Student: How does an antibody grip a surface where acidic side chains crowd beside hydrophobic ones? Covering the greasy parts risks stripping water from the charges. Our target is a STAS/SEC14 domain-containing protein from Aequorivita.

Target sequence: MIQLPLKLIELEFVKIEFYEHYMISTFIEGMILNNEDVYEIQQLAAGFYQDKPFGYISNRVNDYSRNLSPKSYNIQLPTMFAFAIVYKTDTSLRVANFEKFFIKAPFKTFQSLSEAKEWMRELSG

Starting antibody Fv: VH: QVQLVQSGAEVKKPGSSVKVSCKASGGTFSIVFWHWVRQAPGQGLEWIGRIFPEFDVTNYNQKFKGRATITADKSTSTAYMELSSLRSEDTAVYYCARDEYTRSRYLAYWGQGTLVTVSS VL: QIQLTQSPSSLSASVGDRVTITCSASSSINYIYWYQQKPGKAPKAWIYYTNKLASGVPSRFSGSGSGTDYTLTISSLQPEDFATYYCQQTDGPLFTFGGGTKVEIK

This is the structural model for those sequences.
């Protein structure tokens, strides 16, 4: 069954879908993602889920740049139980494999959003 | 178009509290950050704090933590800032402002300001 | 907490002059934001992301800089540019303003 998000927030730079046990962010084409952007997403995740565990899906269907310092990877919510990346290119996959070194939660990459969603449902369930 | 209308000027005694309101119209209310900024006479701008109404996420300038309380009422599209234990140095014009979505990190829309005078 | 130092605190210049004001951060930041404020009025958003003009801002204004040092430049000062200009940055959720630069027309 196709499940609708519990909350949809469309900001200038990102679309965020909140499901009961996981969220999906989709960044716009051509943006530069900064440490402050990562922090804002974490603030919104903490606001929605509070103390409830949640999974995070980065849906990288658009090309965008990351201007992230190593310190951006030190700020991870302890309630985040999994981190998934949906990639479309070999370049995006190589970047994801680098980011894996800094992610504390269980980490996987997928070529489709539906596979990532299923993984999140399996882990929460 | 986005409009922010603030409550009227207030005269307060030291030790009391003030609660300033900011009614928003002409745009989204719950999924943007609402900020409070003050300006003492002849002085610069000083950020107090912000709220994201949808989730009640707040952040405060450490200087005001414990004295400032920022709230929002989604049903009336109104943001509030309450400052307690007032002192004479809290005399200022208090502005509400809305960012242009969180990404932009600048205060795109401003209220007209509310003068709060603290005198004995 | 990152501090912003603006200089000069005030200046006087003639119509047509090139005016440059600076904003220095106590540690490296990604972007600076600028506001114009006229006496008795609320501030107006002026420049965002260091060098992008807000809606309605004349093209004689420009912003530049990186790291700790940022500038706002007016290429040919006009009478309506009399105002105080504030820089602003963010550090996570925290907003910080510079002390302001008052621009006066001779």
């Amino acid at each position: 069954m196709i499940q609708l998000p519990l909350k949809l927030i469309e900001l200038e730079f990102v679309k965020i879908e909140f499901y009961e046990h996981y969220m999906i962010s989709t960044f716009i084409e051509g943006m530069i993602l900064n440490n402050e952007d990562v922090y804002e997403i974490q603030q919104l995740a903490a606001g929605f889920y509070q103390d409830k565990p949640f999974g995070y899906i980065s849906n990288r269907v658009n090309d965008y740049s990351r201007n992230l310092s190593p310190k951006s990877y030190n700020i991870q919510l302890p309630t985040m139980f999994a981190f998934a990346i949906v990639y479309k290119t070999d370049t995006s996959l190589r970047v994801a494999n680098f980011e894996k070194f800094f992610i504390k939660a269980p980490f996987k990459t997928f070529q489709s959003l539906s596979e990532a969603k299923e993984w999140m449902r399996e882990l929460s369930g | 178009q986005v409009q922010l209308v603030q409550s009227g000027a207030e005269v307060k005694k030291p030790g009391s509290s003030v609660k300033v309101s900011c009614k928003a119209s002409g745009g989204t209310f719950s999924i943007v950050f609402w900020h409070w900024v003050r300006q003492a006479p002849g002085q610069g701008l000083e950020w107090i704090g912000r709220i994201f109404p949808e989730f009640d996420v707040t952040n405060y300038n450490q200087k005001f933590k414990g004295r400032a309380t920022i709230t929002a009422d989604k049903s009336t599209s109104t943001a509030y800032m309450e400052l307690s234990s007032l002192r004479s140095e809290d005399t200022a014009v208090y502005y509400c402002a809305r960012d242009e979505y969180t990404r932009s990190r600048y205060l795109a829309y401003w209220g007209q300001g509310t003068l709060v005078t603290v005198s004995s | 907490q990152i501090q912003l130092t603006q200089s000069p605190s005030s200046l006087s210049a003639s119509v047509g002059d090139r005016v440059t004001i600076t904003c220095s951060a106590s540690s490296s930041i990604n972007y600076i934001y600028w506001y114009q404020q006229k006496p008795g009025k609320a501030p107006k958003a002026w420049i965002y992301y260091t060098n992008k003009l807000a809606s309605g801002v004349p093209s004689r204004f420009s912003g530049s800089g990186s790291g700790t040092d940022y500038t706002l430049t007016i290429s040919s000062l006009q009478p309506e540019d009399f105002a105080t200009y504030y820089c602003q940055q963010t550090d996570g959720p925290l907003f910080t303003f510079g002390g302001g630069t008052k621009v006066e027309i001779k």

Tutor: Every structure and binding effect here is predicted, and none is an experimental measurement. HC and LC mark the antibody's heavy and light chains, each numbered sequentially. Each round is compared with the incumbent, the best design so far.

Student: What comes of HC tyrosine 101 to proline, in CDR-H3?

Tutor: The modelled interaction is about unchanged, so the start remains the incumbent. Tyrosine rests against target Leu11 and Glu12, while proline only grazes them. That packing appears dispensable.

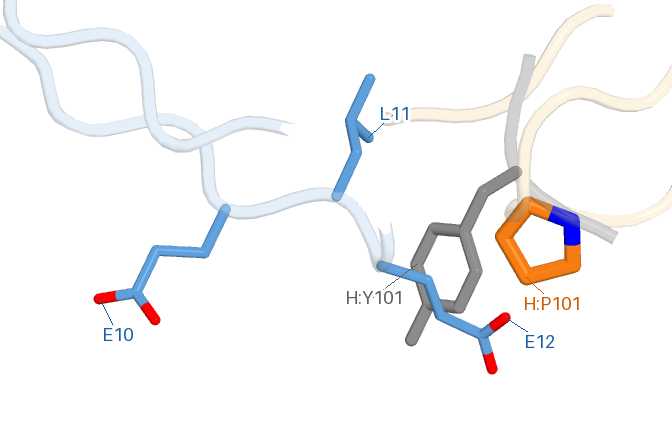
HC tyrosine 101 to proline beside target Glu10, Leu11 and Glu12, with the old side chain gray, the new orange and target residues blue. Only one of the repeated predictions is pictured each time, with dashes for its possible hydrogen bonds; some don't hold up in repeat predictions, and the text doesn't count them.

Student: And HC glutamate 54 to proline, in CDR-H2?

Tutor: The calculation disfavors it. Glutamate lies against target Lys7 and forms a salt bridge with it. The variant cannot be placed reliably, but proline lacks the charge and may also strain the loop.

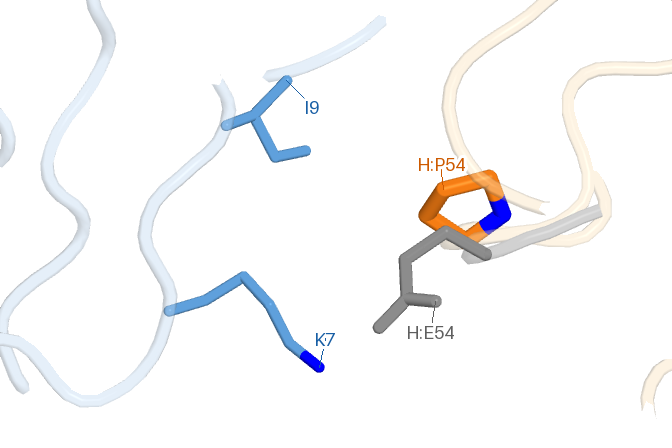
HC glutamate 54 to proline, overlaid on the earlier pose near target Lys7 and Ile9.

Student: What about HC phenylalanine 52 to glycine, in the same loop?

Tutor: It is predicted to destabilize the complex greatly. The ring covers target Leu44, on a helix. Glycine would presumably leave a gap there, although the variant's pose is uncertain.

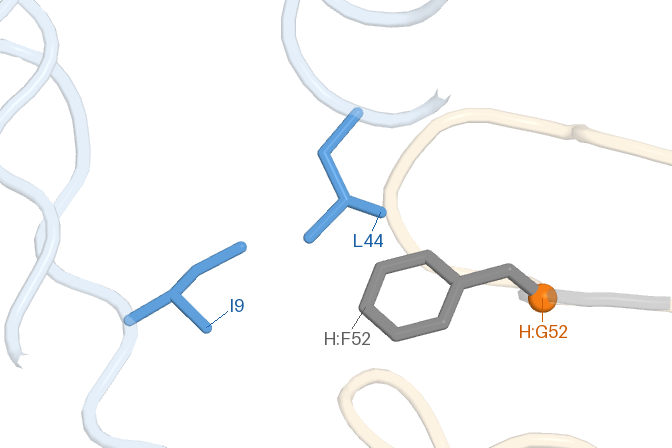
HC phenylalanine 52 to glycine, overlaid on the earlier pose near target Ile9 and Leu44.

Student: How does HC arginine 103 to leucine fare, in CDR-H3?

Tutor: The modelled interaction gets weaker. Arginine presses against target Phe13 and Asp37, pairs with Asp37's charge and hydrogen-bonds to the Ile32 backbone. No dependable pose emerges for leucine, which could offer packing but neither polar interaction.

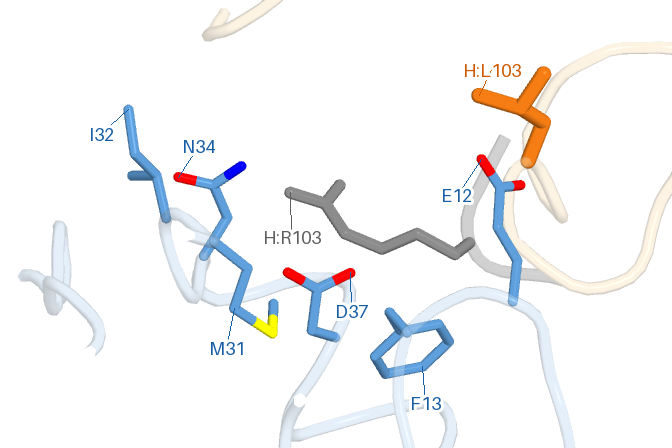
HC arginine 103 to leucine, overlaid on the earlier pose near target Phe13, Ile32 and Asp37.

Student: Suppose we combine HC phenylalanine 33 to tyrosine in CDR-H1 with serine 104 to arginine and arginine 105 to lysine in CDR-H3?

Tutor: The set is disfavored by the calculation. Beforehand, HC Phe33 and Ser104 only brush the target, while HC Arg105 forms a salt bridge with target Asp37 and a hydrogen bond to the Glu36 backbone. Lysine may not reproduce that geometry, but the pose is unresolved and no swap can be singled out.

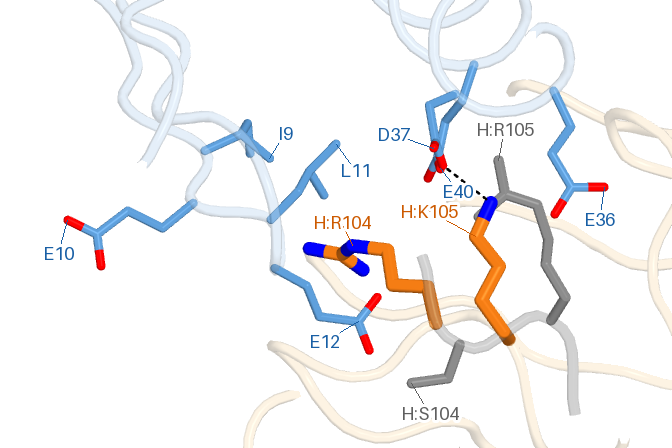
HC arginine 105 to lysine and serine 104 to arginine, with target residues including Glu12, Glu36 and Asp37.

Student: What of HC phenylalanine 55 to asparagine, HC threonine 102 to histidine and LC glycine 92 to tryptophan?

Tutor: The modelled interaction gets much weaker. In CDR-H2, HC Phe55 nestles among target Lys7, Ile9, Phe18, Leu44, Gly47 and Phe48, whereas the other two positions hardly reach the target. Losing that ring is a plausible cause, though the swaps come together and yield no trustworthy pose.

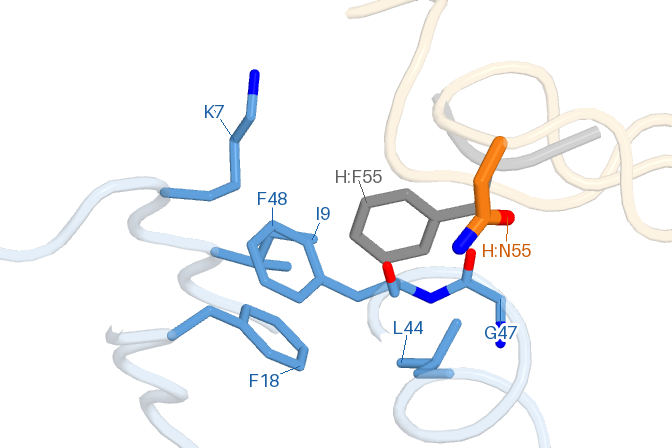
HC phenylalanine 55 to asparagine, overlaid on the earlier pose near target Ile9, Phe18, Leu44 and Phe48.

Student: And HC arginine 103 to glycine?

Tutor: The calculation strongly disfavors it. Its placement is unclear, but glycine has no side chain to reach target Phe13, Ile32 or Asp37. Leucine's smaller penalty suggests that bulk or backbone restraint matters alongside charge.

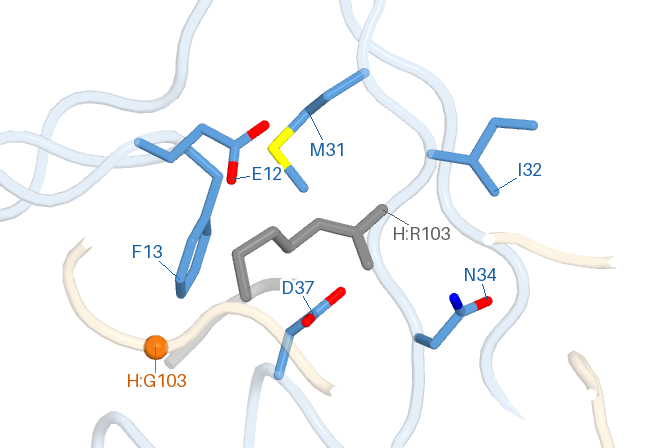
HC arginine 103 to glycine, overlaid on the earlier pose near target Phe13, Ile32 and Asp37.

Student: How about HC arginine 50 to tyrosine, phenylalanine 52 to asparagine and tyrosine 101 to phenylalanine?

Tutor: Together they are predicted to destabilize the complex greatly, so the start is still the incumbent. They remove the charge pairing with target Glu40 and the ring covering Leu44, while keeping a ring at HC position 101. Either loss could matter, and no reliable pose helps separate them.

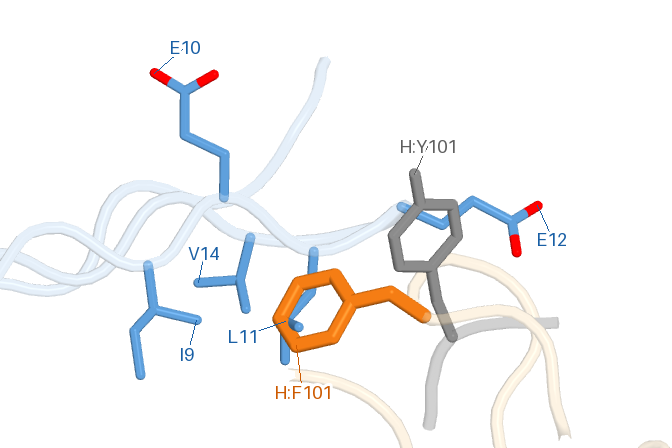
HC tyrosine 101 to phenylalanine, overlaid on the earlier pose near target Leu11, Glu12 and Val14.

Student: What does HC phenylalanine 33 to tryptophan do?

Tutor: It is favored by the calculation and joins the incumbent. Both rings merely skim target Glu40, so the contacts do not explain the gain.

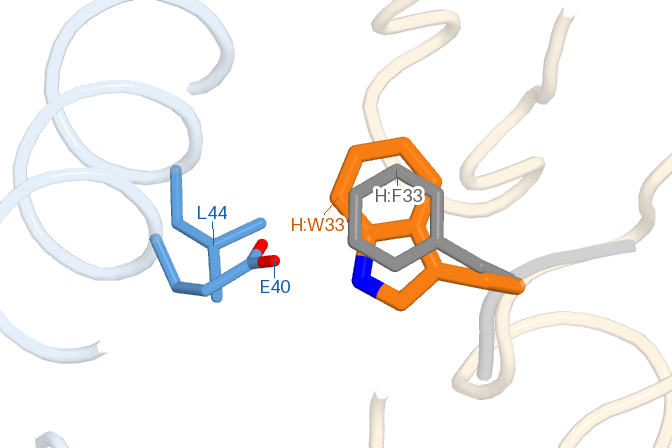
HC phenylalanine 33 to tryptophan beside target Glu40 and Leu44.

Student: And LC proline 93 to leucine, in CDR-L3?

Tutor: The modelled interaction gets stronger, and the swap is kept. Proline meets target Tyr39, while leucine lies along Glu36, Tyr39, Glu40 and Gln43. It probably covers that helix better, since even polar side chains offer carbon stems to pack against.

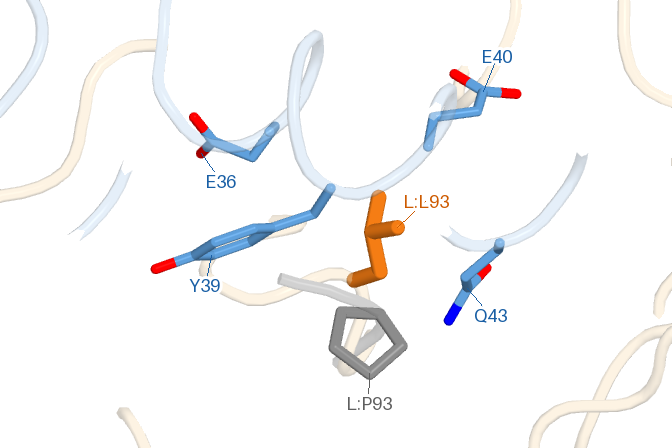
LC proline 93 to leucine beside target Glu36, Tyr39, Glu40 and Gln43.

Student: What about LC tyrosine 49 to glutamate, in CDR-L2?

Tutor: The calculation has no clear preference, so tyrosine stays. Its hydrogen bond to target Glu12 disappears, and glutamate finds no lasting partner. HC Ile31 and Arg103 also lose packing against target Ile9 and Glu12, respectively. These contacts seem to count for little.

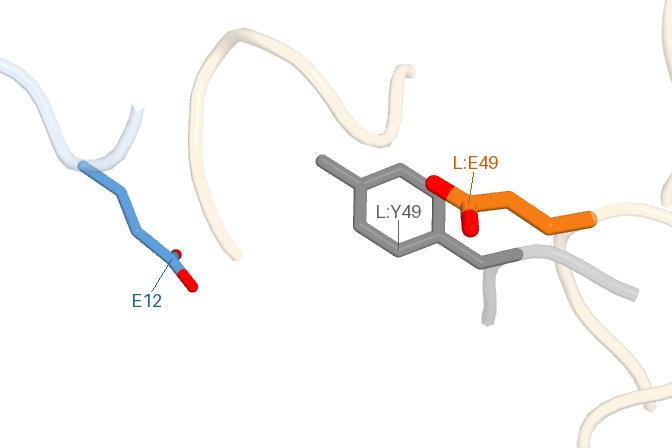
LC tyrosine 49 to glutamate beside target Glu12.

Student: How does HC serine 104 to phenylalanine fare?

Tutor: It is predicted to stabilize the complex and is carried forward. Serine scarcely reaches target Phe13 and Glu40, whereas the new ring settles against Phe13. Covering that aromatic loop residue likely supplies the gain.

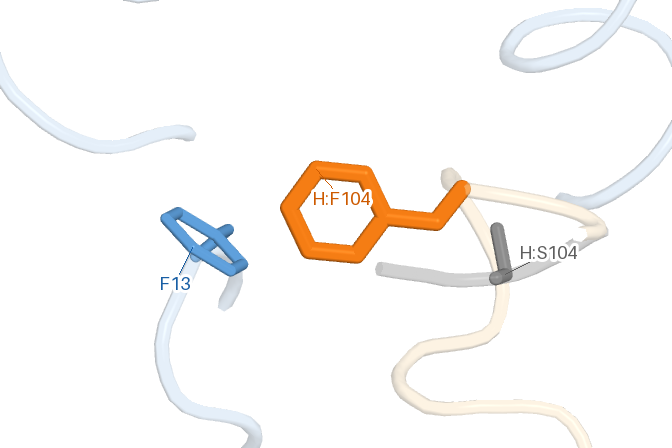
HC serine 104 to phenylalanine beside target Phe13, with the old binder overlaid on the new pose.

Student: Suppose a round combines HC tyrosine 101 to proline, LC tyrosine 31 to asparagine and LC threonine 90 to arginine?

Tutor: The calculation favors the set, and all three enter the incumbent. In CDR-L3, threonine only grazes target Glu36, while arginine packs against it and forms a salt bridge. The other two positions remain marginal contacts.

Elsewhere, HC Trp33 and Val57 gain packing against target Gln43, and HC Arg103 gains a backbone hydrogen bond with target Glu12. HC Arg50 loses its bridge to target Glu40, and some packing against target Ile9 and Glu36 goes. The new charge pair is an appealing explanation, but no variant isolates it.

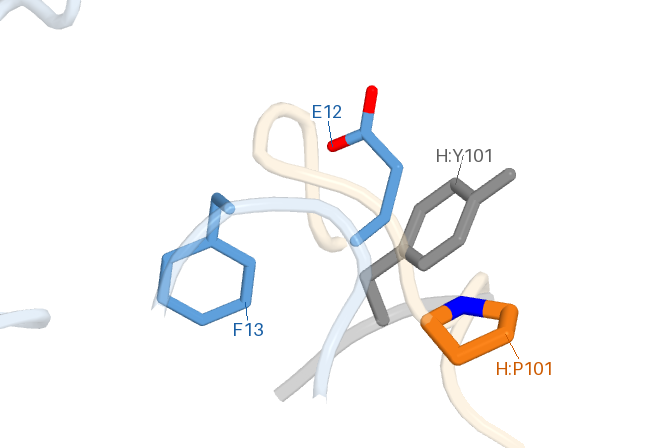
HC tyrosine 101 to proline beside target Glu12 and Phe13.

Student: What happens with HC phenylalanine 52 to methionine?

Tutor: The modelled interaction gets weaker, so phenylalanine stays. Both side chains meet target Leu44, leaving the difference unexplained by contacts. Taken with glycine's result, it suggests that a broad, rigid ring suits this spot.

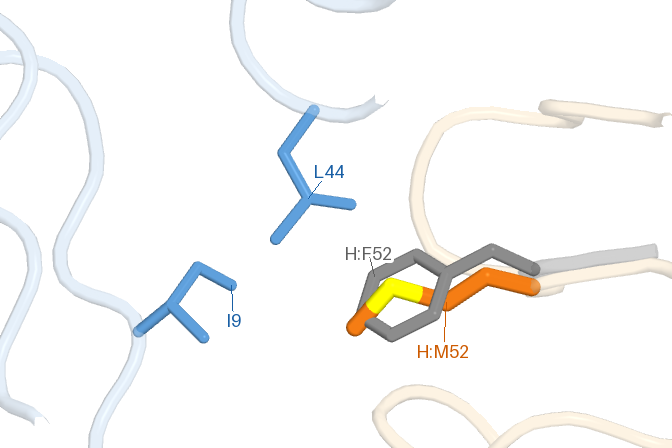
HC phenylalanine 52 to methionine beside target Ile9 and Leu44.

Student: And HC threonine 102 to leucine, in CDR-H3?

Tutor: It is strongly disfavored by the calculation and is dropped. Threonine lightly touches target Glu12 and Phe13. Leucine reaches Val14, Asp37, Glu40 and Ile41, and the pose shifts. Packing against target Ile9 and the HC Arg50 salt bridge return, but HC Arg103 loses its backbone hydrogen bond with target Glu12 and its packing against Met31, and HC Val57 leaves target Gln43. The added bulk may displace a better arrangement.

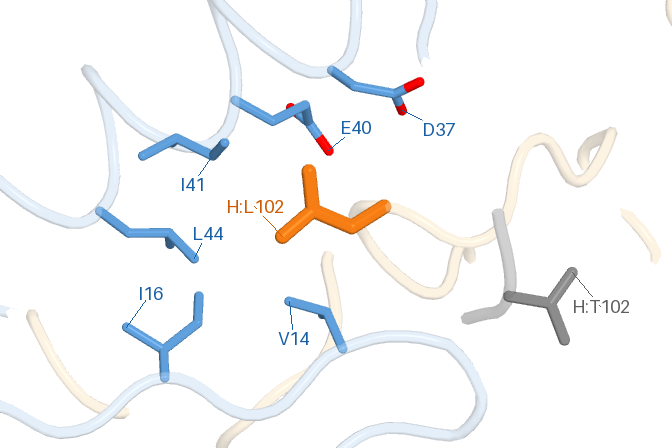
HC threonine 102 to leucine near target Val14, Asp37, Glu40 and Ile41, with the old binder overlaid on the new pose.

Student: What about LC asparagine 30 to glutamine, in CDR-L1?

Tutor: Predicted stability is about level, so asparagine remains. Either amide lies against target Asn34 and Asn35 and hydrogen-bonds to the backbones of Asn35 and Asn67. LC Asp91 loses packing against target Asn35, at no evident cost.

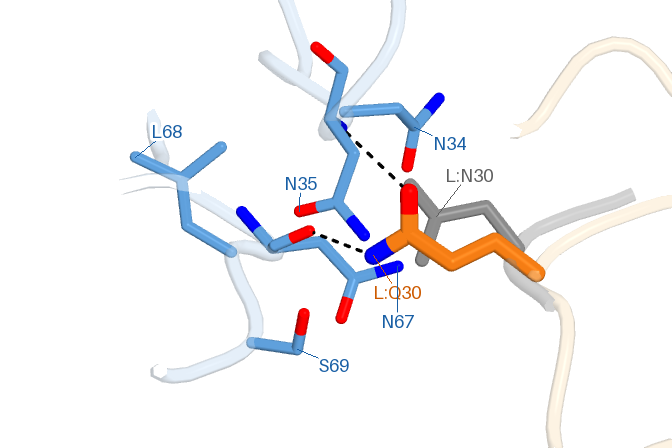
LC asparagine 30 to glutamine beside target Asn34, Asn35 and Asn67.

Student: Which design ranks highest overall?

Tutor: The one carrying HC Trp33, Pro101 and Phe104 with LC Asn31, Arg90 and Leu93. Its modelled interaction is much stronger than the start's, and its interface is confidently predicted.

Its sequence: VH: QVQLVQSGAEVKKPGSSVKVSCKASGGTFSIVWWHWVRQAPGQGLEWIGRIFPEFDVTNYNQKFKGRATITADKSTSTAYMELSSLRSEDTAVYYCARDEPTRFRYLAYWGQGTLVTVSS VL: QIQLTQSPSSLSASVGDRVTITCSASSSINNIYWYQQKPGKAPKAWIYYTNKLASGVPSRFSGSGSGTDYTLTISSLQPEDFATYYCQQRDGLLFTFGGGTKVEIK

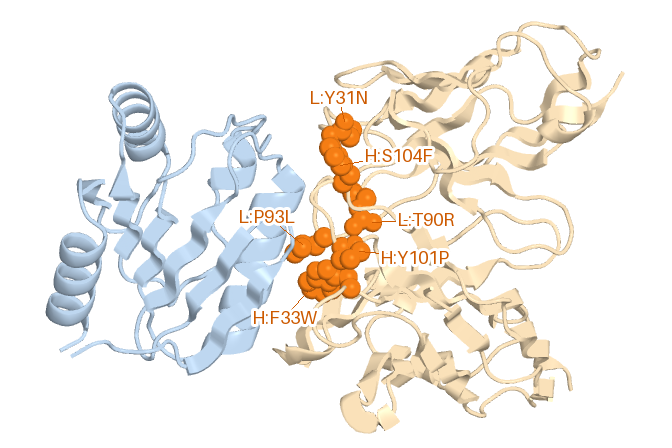
The whole final complex, with the target pale blue, the binder pale orange and side chains that differ from the start as orange spheres.

Student: So what does this target want from a binder?

Tutor: The predictions favor aromatic rings on its hydrophobic patches: HC Phe52 and Phe55 around target Leu44, and HC Phe104, although its packing against target Phe13 is not evident in the final model. Along the helix, they favor bulky HC Trp33 and LC Leu93 against target Gln43, with the tryptophan now hydrogen-bonding to Glu40.

They also favor complementary charges. HC Arg105 pairs with target Asp37 and Glu40, LC Arg90 with target Glu36, HC Glu54 with target Lys7, and LC Asp91 with target Lys71. HC Arg103 lies against the target's loops, and an amide at LC position 30 engages its backbone.

The calculations argue against removing the CDR-H2 rings, shortening HC Arg103, putting proline at HC position 54 or putting leucine at HC position 102, where extra contacts come with a shifted pose.